The target was trehalose 6-phosphate phosphatase from *Dermatophilus congolensis*, an enzyme that removes the phosphate from trehalose 6-phosphate to leave trehalose; the sequence used may be a single domain of it. The binder was a nanobody of 117 residues, numbered sequentially along the chain.

Target sequence: MTTLTPHTTALLARAAGAAHLIVASDFDGTLAPFHDDPMAVRPLAGTIEALQHLARLPHTTSALVSGRDLATLAHLTDNPHNITLIASHGAQSNNPRIADAAPLTDTQQATLAHLNHLAHTLKQRYPGITIENKSAAVVIHVRQLPPQQRQEAIDAAITTIRTHTNLEPLLGKNVVETAVLHATKGSALTTLATLTHPQPTLVYFGDDLTDETVFETFHDPQTSFMFKVGDGPTAATTRLPDPHYVHAALTCLTHLRTQHTQHT

Starting binder sequence: EVQLVESGGGLVQPGGSLRLSCAASGGDASLYRVGWFRQAPGKEREFVAAIDLRARVRAYADSVKGRFTISADNSKNTAYLQMNSLKPEDTAVYYCAKYEDKWIQDWGQGTLVTVSS

The two are predicted to dock like this:
């Protein structure tokens, strides 16, 4: 039986009374139990529905904040309406105001254009390279190259980027990504908050190291209600055991917010 | 299969500094997310620091904040822990750990750090 503590219930009641409320949550390990197959992860029944319900209430915004890319996050949540999706640790969103809210400086835009040019030059040398353009990054994919050429192409990409820019590329499995602007979950939620109200109340649920950027950013106890899911050190002020407790919290918050907004 | 080898441990006086290295080799040795943990004699292994290069985040245990710095050179499959202002309570075996997503996939064998006069 999943039962919220009186302390947690009192915090949710305070949040539900806010003039402007943002309810945001991580996905993996927070709304959805872990799964050995990352593409088999699904939200606990009722969690997405609660976020959608909250988003339809006056002055209430719902968001998911995830390290997964936008297409994957949308797929795993069945393309939910009324929920802002903040994906790729803050670098992508289905909300055009968030996607456009951190415009690149003229220098950053020129650097991004230069990175794109360098990537196309590499593609001429290694025709199997695929280039992915993100709003603030260029991603070079080498998986389509013959296996014996992949490391050479990665090394060439690193050398080219380091030689012609002052940027440091990030290497992944068959991937080289270079960004001119860095996003975190905390910075992305700061952007969402700024777009919503000068000082909205934020409720956030997260289970991972990447969620600590949110907990450390939003630490005012009057307007920030930060819930760490599971064990481990955290800057969050309140802890929940697992995703079933997040579901209970969202259900509680939906009920309380509905009551509040009916009287105002 | 991935192997993690720590180095850089040793004996140091209080207030001194050490730099630990964690080199990954074999298998998929790409280091996206790395943690440092430590275990003093008779105690449980405790979290020290972590870095996630994709999410661009670092975290530290409260006991080491401001004194320790985690970093990684993804192109060399190597992570580092710069340890400054060392105290006797920092004496422990230090382990690096490679994460896959949110789970620790591999542990190193450990390197001993002794802080003593």
């Amino acid at each position: 039986m999943t039962t919220l503590t009186p302390h947690t219930t009192a915090l949710l009641a305070r949040a539900a009374g806010a003039a402007h409320l943002i309810v945001a949550s991580d996905f993996d390990g927070t709304l959805a139990p872990f799964h050995d197959d990352p593409m088999a992860v699904r939200p606990l029944a009722g969690t997405i529905e609660a976020l959608q319900h909250l988003a339809r209430l006056p002055h209430t915004t719902s968001a998911l904040v995830s390290g997964r890319d936008l297409a994957t996050l949308a797929h795993l949540t069945d393309n939910p309406h009324n929920i802002t999706l903040i994906a790729s640790h803050g670098a992508q969103s289905n909300n055009p105001r968030i996607a456009d809210a951190a415009p690149l400086t003229d220098t950053q835009q020129a650097t991004l254009a230069h990175l794109n040019h360098l990537a196309h030059t590499l593609k001429q040398r290694y025709p199997g390279i695929t280039i992915e353009n993100k709003s603030a990054a260029v991603v070079i994919h080498v998986r389509q190259l013959p296996p014996q050429q992949r490391q050479e192409a990665i090394d060439a990409a690193i050398t080219t980027i380091r030689t012609h820019t002052n940027l440091e590329p990030l290497l992944g499995k068959n991937v080289v990504e270079t960004a001119v602007l860095h996003a975190t979950k905390g910075s992305a939620l700061t952007t969402l908050a700024t777009l919503t109200h000068p000082q909205p109340t934020l409720v956030y649920f997260g289970d991972d190291l990447t969620d600590e950027t949110v907990f450390e950013t939003f630490h005012d106890p009057q307007t920030s209600f930060m819930f760490k899911v599971g064990d481990g050190p955290t800057a969050a002020t309140t802890r929940l055991p697992d995703p079933h407790y997040v579901h209970a919290a969202l259900t509680c918050l939906t009920h309380l917010r509905t009551q509040h907004t009916q009287h105002t | 299969e991935v192997q993690l080898v720590e180095s850089g441990g040793g004996l140091v006086q209080p207030g001194g500094s050490l730099r630990l290295s964690c080199a990954a080799s074999g298998g998929d040795a790409s280091l996206y997310r790395v943690g440092w943990f430590r275990q003093a004699p008779g105690k449980e292994r405790e979290f020290v620091a972590a870095i996630d290069l994709r999410a661009r985040v670092r975290a530290y245990a409260d006991s080491v904040k401001g004194r320790f710095t985690i970093s990684a050179d993804n192109s060399k499959n190597t992570a580092y822990l710069q340890m400054n202002s060392l105290k006797p309570e920092d004496t422990a075996v230090y382990y690096c750990a490679k994460y896959e997503d949110k789970w620790i996939q591999d542990w190193g064998q450990g390197t001993l750090v002794t802080v003593s006069s």

Structures and outcomes alike were computed here, and no binding was measured.

The site posed a mixed chemical problem. One part of the target surface was acidic, with D26, D28, D207 and D208 near one another and the aromatic ring of F34 beside them. Another was greasy, formed by L170, L171 and L209. Polar and basic residues, among them T210, T213, H182 and K173, lay around these patches. A binder therefore had to offer positive charge in one place and nonpolar surface in another, without leaving charged groups poorly matched.

In the starting model, binder K102 (CDR3) paired with target D26 and D207, and binder R33 (CDR1) with target D208. Binder Y32 (CDR1) lay on target L171 and G172, while binder V57 (CDR2) sat against target L209, T210 and T213. Framework residues N74 and S75 added hydrogen bonds to target L171 and R162. In the trials below, "the parent" is the best design at that point, and each mutation was made on it.

**Trial 1: V57T**

My read on V57T was a probable loss in affinity, and a large one. In the parent, the start itself, V57 in CDR2 packed against target L209, T210 and T213. The threonine could not be placed with confidence, so its own contacts are unknown. Threonine is close to valine in size but carries a hydroxyl, which probably suited the contact with L209 less well. The parent was kept.

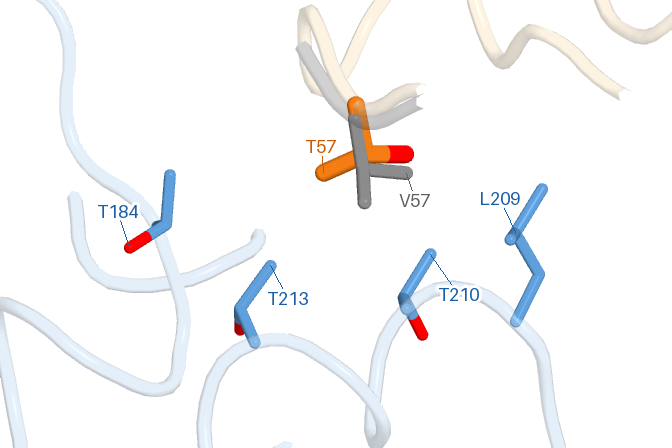
Close-up of V57T laid onto the parent's pose, with the old side chain in gray, the new one in orange and target residues T184, L209, T210 and T213 in blue. In every panel, a dashed line is a polar contact in that particular model; some don't hold up in repeat predictions, and the text doesn't count them.

**Trial 2: Y32I**

Predicted binding strength for the Y32I variant seemed higher than for the parent. Y32 in CDR1 had packed on target L171 and G172 and hydrogen-bonded to the backbone of G172 and K173. I32 gave up those hydrogen bonds and packed on target L170 instead. A purely nonpolar side chain probably suited this leucine-rich patch. Binder D73 also no longer sat close to the like-charged target E168, which may have helped. Y32I was carried forward as the new parent.

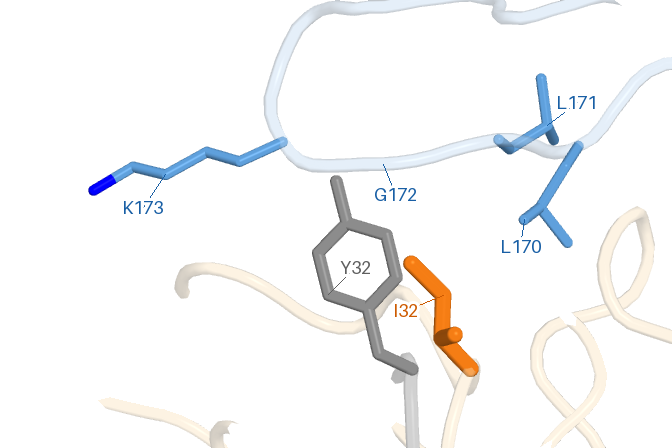
Close-up of Y32I with target residues L170, L171, G172 and K173.

**Trial 3: K102N**

With K102N introduced, the prediction was much looser binding. K102 in CDR3 had formed a salt bridge with target D207, hydrogen-bonded to the backbone of target D28, and packed on target F34 and D208. No reliable placement emerged for N102. Asparagine is shorter and uncharged, so it could not have replaced the lysine's charge pairing in this acidic pocket, which is the likely reason for the loss. The parent stayed.

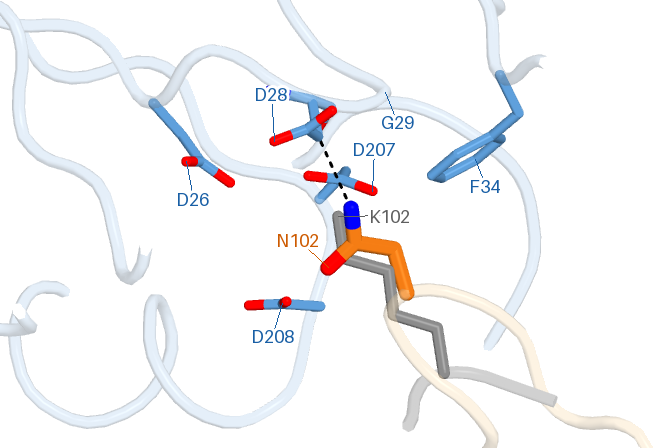
Close-up of K102N with target residues D26, D28, G29, F34, D207 and D208.

**Trial 4: D28N**

The D28N mutant was expected to bind the target about as well as the parent. Binder D28, in CDR1, had packed on target K173; N28 held no steady contact. Binder D73 also came back near the like-charged target E168. Neither change appeared to matter much, which suggests that the contact between D28 and K173 contributed little. The parent was retained.

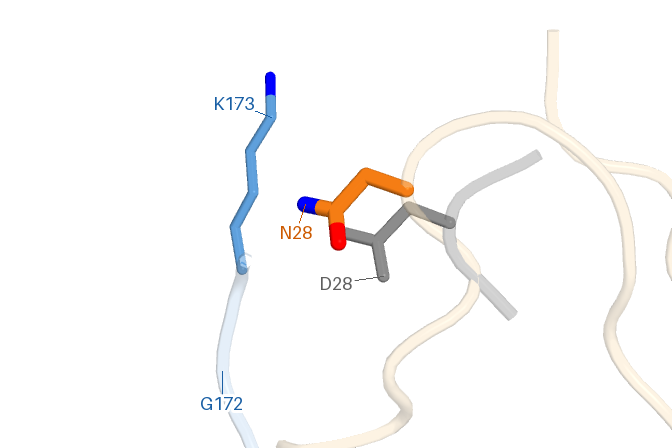
Close-up of binder mutation D28N with target residues G172 and K173.

**Trial 5: R33E**

For R33E, my read was a probable and large loss in affinity. R33 in CDR1 had formed a salt bridge with target D208 and packed on target L209. The model gave no trustworthy position for E33. The mutation replaced a positive charge with a negative one opposite an aspartate, so repulsion is the probable explanation. The parent was unchanged.

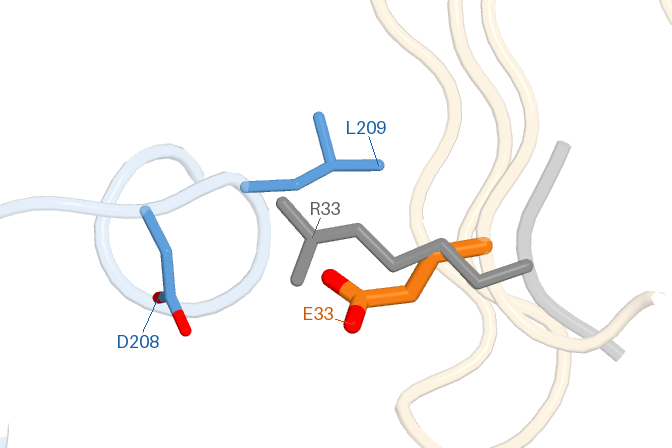
Close-up of R33E with target residues D208 and L209.

**Trial 6: S30L and R33L**

Predicted binding strength for the S30L, R33L double variant seemed far lower than for the parent. S30 in CDR1 had packed on target G172, and R33 had held its salt bridge to target D208 and its contact with L209. Neither leucine was placed confidently. Leucine at 33 cannot pair with an aspartate, which probably contributed, but the two mutations were made together and their effects cannot be separated. The parent stayed in place.

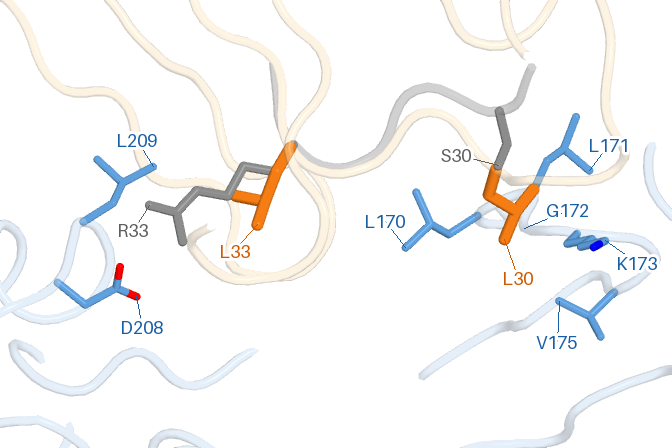
Close-up of S30L and R33L laid onto the parent's pose, with target residues L170, L171, G172, K173, V175, D208 and L209.

**Trial 7: R33Y**

With R33Y introduced, much looser binding was predicted. The parent's arginine had both paired with target D208 and packed on target L209. The tyrosine's position was too uncertain to read. Tyrosine offers a large surface and a hydroxyl but no positive charge, so the missing salt bridge is again the likeliest cause. The mutation was not carried forward.

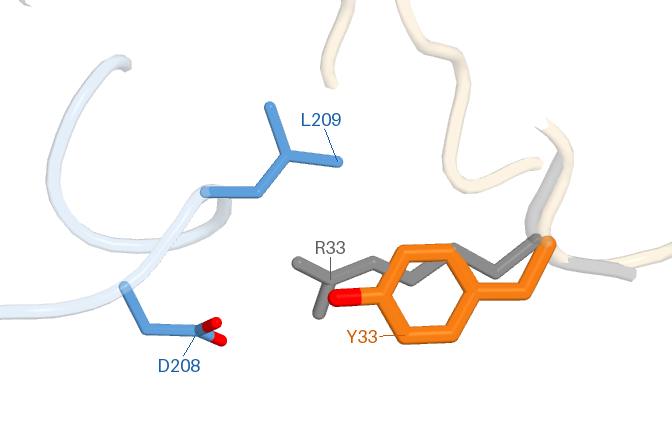
Close-up of R33Y laid onto the parent's pose, with target residues D208 and L209.

**Trial 8: R33M**

The R33M mutant was expected to bind the target far less avidly than the parent. The same two contacts were at stake, the salt bridge to target D208 and the packing on target L209, and M33 had no dependable modelled position. Methionine is long and flexible but uncharged, so length without charge was probably not enough here. The parent remained.

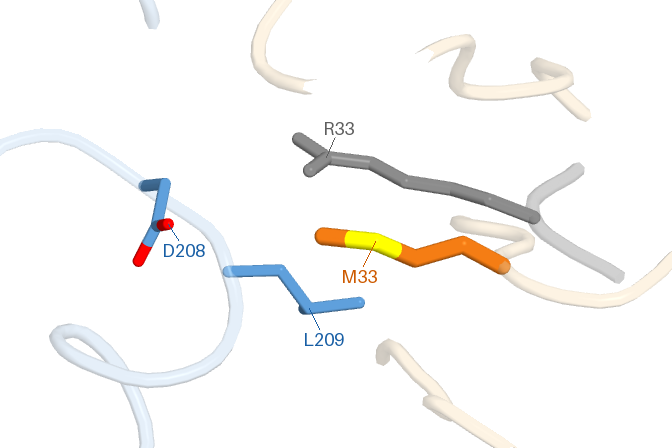
Close-up of R33M with target residues D208 and L209.

**Trial 9: K102Y**

My read on K102Y was a probable loss in affinity, again large. The parent's K102 had its salt bridge to target D207, its hydrogen bond to the backbone of target D28, and packing on target F34 and D208. Y102 could not be positioned confidently. An aromatic ring might have suited F34, but it carries no charge to answer the aspartates, and that probably outweighed any gain. The parent was kept.

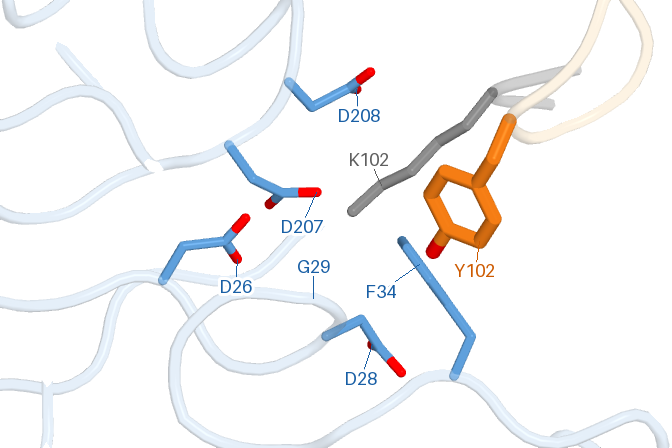
Close-up of K102Y laid onto the parent's pose, with target residues D26, D28, G29, F34, D207 and D208.

**Trial 10: R56S**

Predicted binding strength for the R56S variant seemed level with the parent's. R56 in CDR2 had packed on target H182 and hydrogen-bonded to it. S56, much smaller, made only slight contact with target H182 and T184. The hydrogen bond to H182 therefore seemed to add little to predicted binding. The parent was retained.

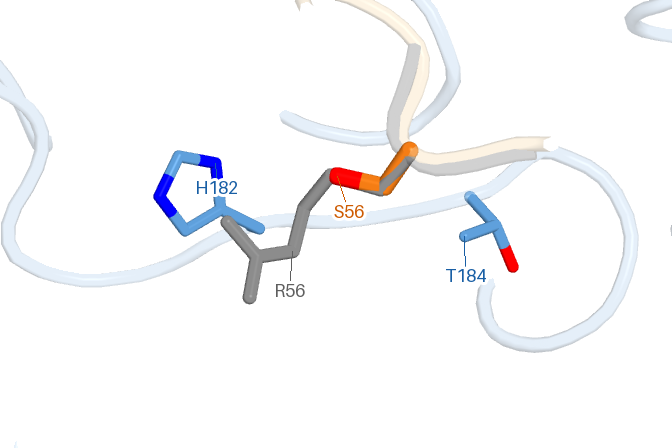
Close-up of R56S with target residues H182 and T184.

**Trial 11: A55G and K102R**

With A55G and K102R introduced together, much looser binding was predicted. A55 in CDR2 had packed on target T210, and K102 had held its contacts in the acidic pocket. Neither new residue was confidently placed. Arginine keeps the positive charge but is bulkier than lysine, while glycine removes a side chain that touched the target. Either change could have been responsible, and this trial could not say which. The parent stayed.

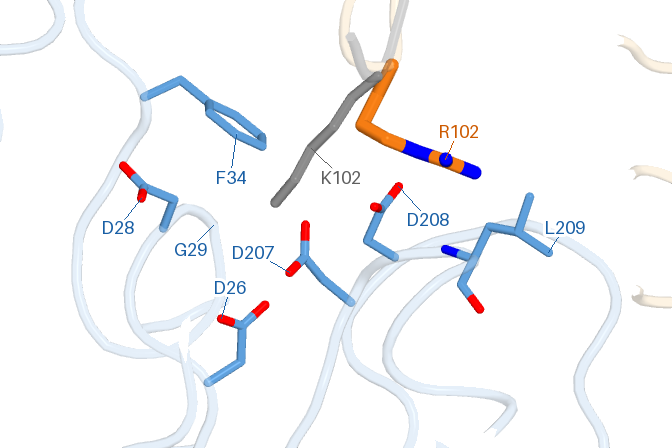
Close-up of K102R laid onto the parent's pose, with target residues D26, D28, G29, F34, D207, D208 and L209.

**Trial 12: I32Q**

The I32Q mutant was expected to bind the target less avidly than the parent. I32, gained in the second trial, had packed on target L170; Q32 kept no steady contact. Glutamine's polar end probably matched the greasy patch poorly. The isoleucine was retained.

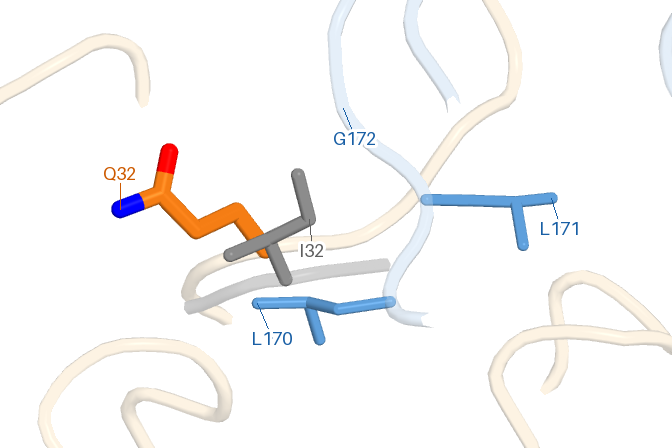
Close-up of I32Q with target residues L170, L171 and G172.

**Trial 13: R54T**

For R54T, my read was a probable loss in affinity. R54 in CDR2 had packed on target L170 and formed a salt bridge with target E177. T54 only grazed target H89 and L170, and binder D73 again lay near target E168. The shorter, neutral side chain probably lost both the charge pairing and much of the packing. The parent was unchanged.

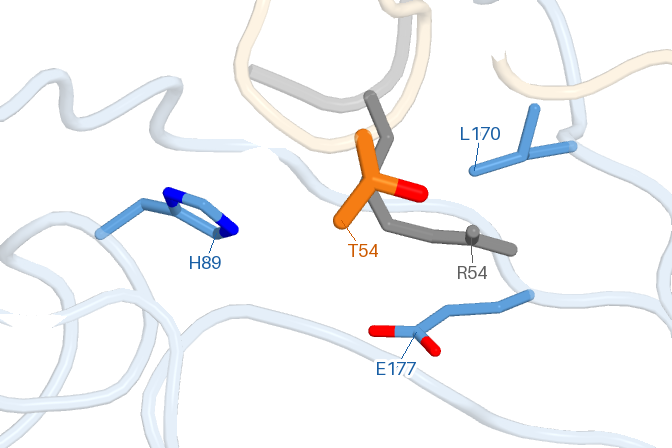
Close-up of R54T with target residues H89, L170 and E177.

**Trial 14: D52G and L53Y**

Predicted binding strength for the D52G, L53Y variant seemed far lower than for the parent. In CDR2, D52 had touched target L209 and T210 only lightly, while L53 had packed on target L170. Neither replacement had a confident position. Glycine may have loosened the loop, and tyrosine is bulkier and more polar than leucine, but the pair cannot be untangled. The parent stayed.

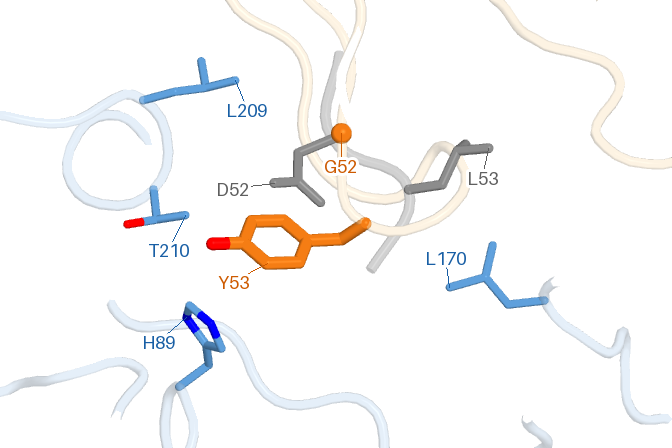
Close-up of D52G and L53Y laid onto the parent's pose, with target residues H89, L170, L209 and T210.

**Trial 15: V57I and Y99F**

With V57I and Y99F introduced together, tighter binding was predicted. V57 had packed on target L209 and T213; I57 kept both contacts and added target E212. Residue 99, in CDR3, had no steady target contact before or after. The larger nonpolar side chain at 57 may account for the gain, though Y99F was never tested alone. Both mutations were carried into the new parent.

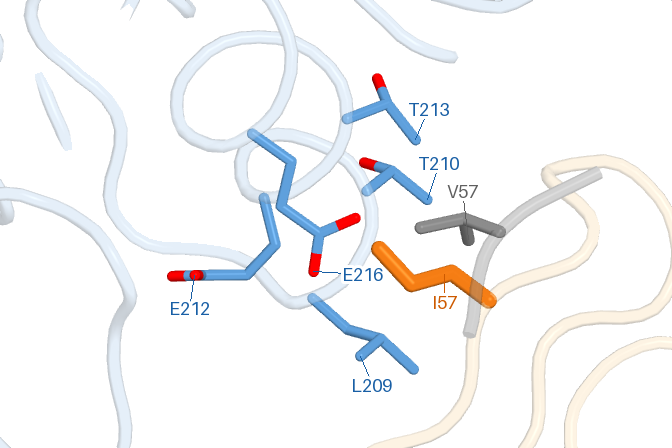
Close-up of V57I with target residues L209, T210, E212, T213 and E216.

**Trial 16: I51P**

The I51P mutant was expected to bind the target far less avidly than the parent. I51 in CDR2 had only brushed target L209, so the lost contact hardly explains so large a drop. P51 was not placed confidently. Proline is rigid, and it may have disturbed the loop itself. The parent was kept.

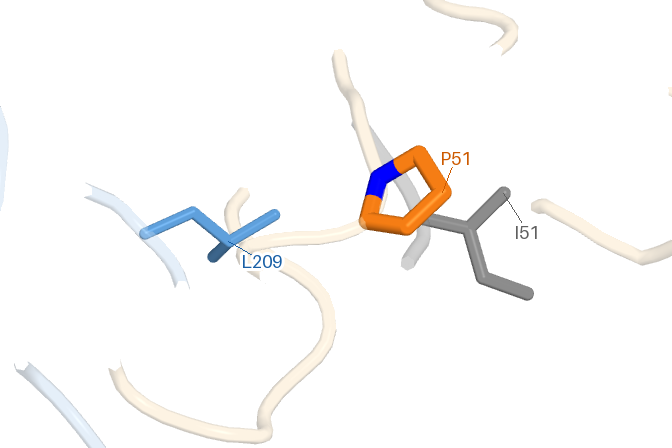
Close-up of I51P laid onto the parent's pose, with target residue L209.

**Trial 17: R58A**

My read on R58A was a probable gain in affinity. R58 in CDR2 had made slight contact with target L209, and A58 did the same. The contacts do not explain the improvement. R58A was carried forward.

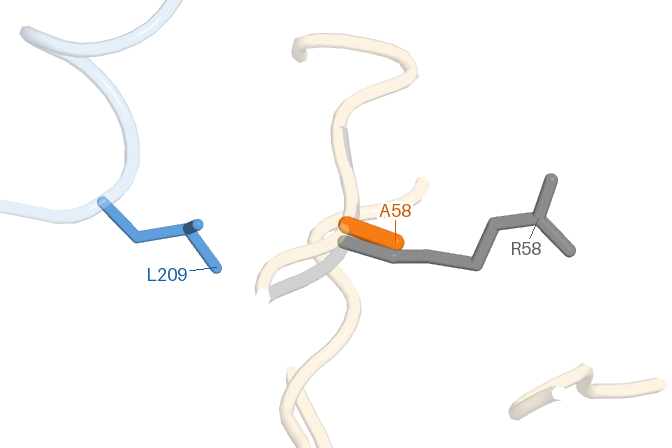
Close-up of R58A with target residue L209.

**The final design**

The best design overall carried Y32I, V57I, Y99F and R58A, and was predicted to bind far better than the start. Its modelled interface was held with moderate confidence.

Final binder sequence: EVQLVESGGGLVQPGGSLRLSCAASGGDASLIRVGWFRQAPGKEREFVAAIDLRARIAAYADSVKGRFTISADNSKNTAYLQMNSLKPEDTAVYYCAKFEDKWIQDWGQGTLVTVSS

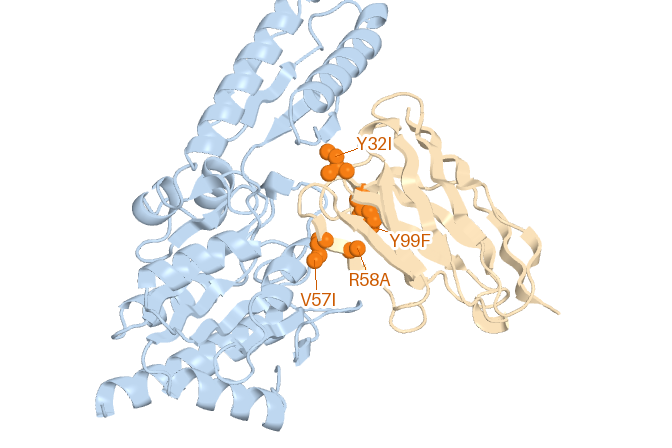
The whole final complex, with the target in pale blue, the binder in pale orange, and the side chains that differ from the start as orange spheres.

**What this target wants from a binder**

The predictions favor positive charge facing the acidic pocket. At binder position 33, arginine opposite target D208 was preferred to glutamate, tyrosine and methionine, and leucine also fared badly, though alongside S30L. At position 102, lysine near target D26, D28 and D207 was preferred to asparagine and tyrosine. Whether arginine could serve there remains open, because it was tried only with A55G.

They also favor nonpolar side chains against the leucines. At position 32, isoleucine over target L170 was preferred to both tyrosine and glutamine. At position 57, valine was preferred to threonine, and isoleucine looked better still, with the reservation that Y99F came with it. Arginine at 54 was preferred to threonine. Leucine at 53 is best left alone until it is tested apart from D52G.

Positions 28 and 56 look tolerant, since D28N and R56S changed little. Alanine was favored over arginine at 58, for reasons the contacts do not show. The changes to avoid are loss of positive charge at 33 or 102, polar groups at 32 or 57, and proline at 51.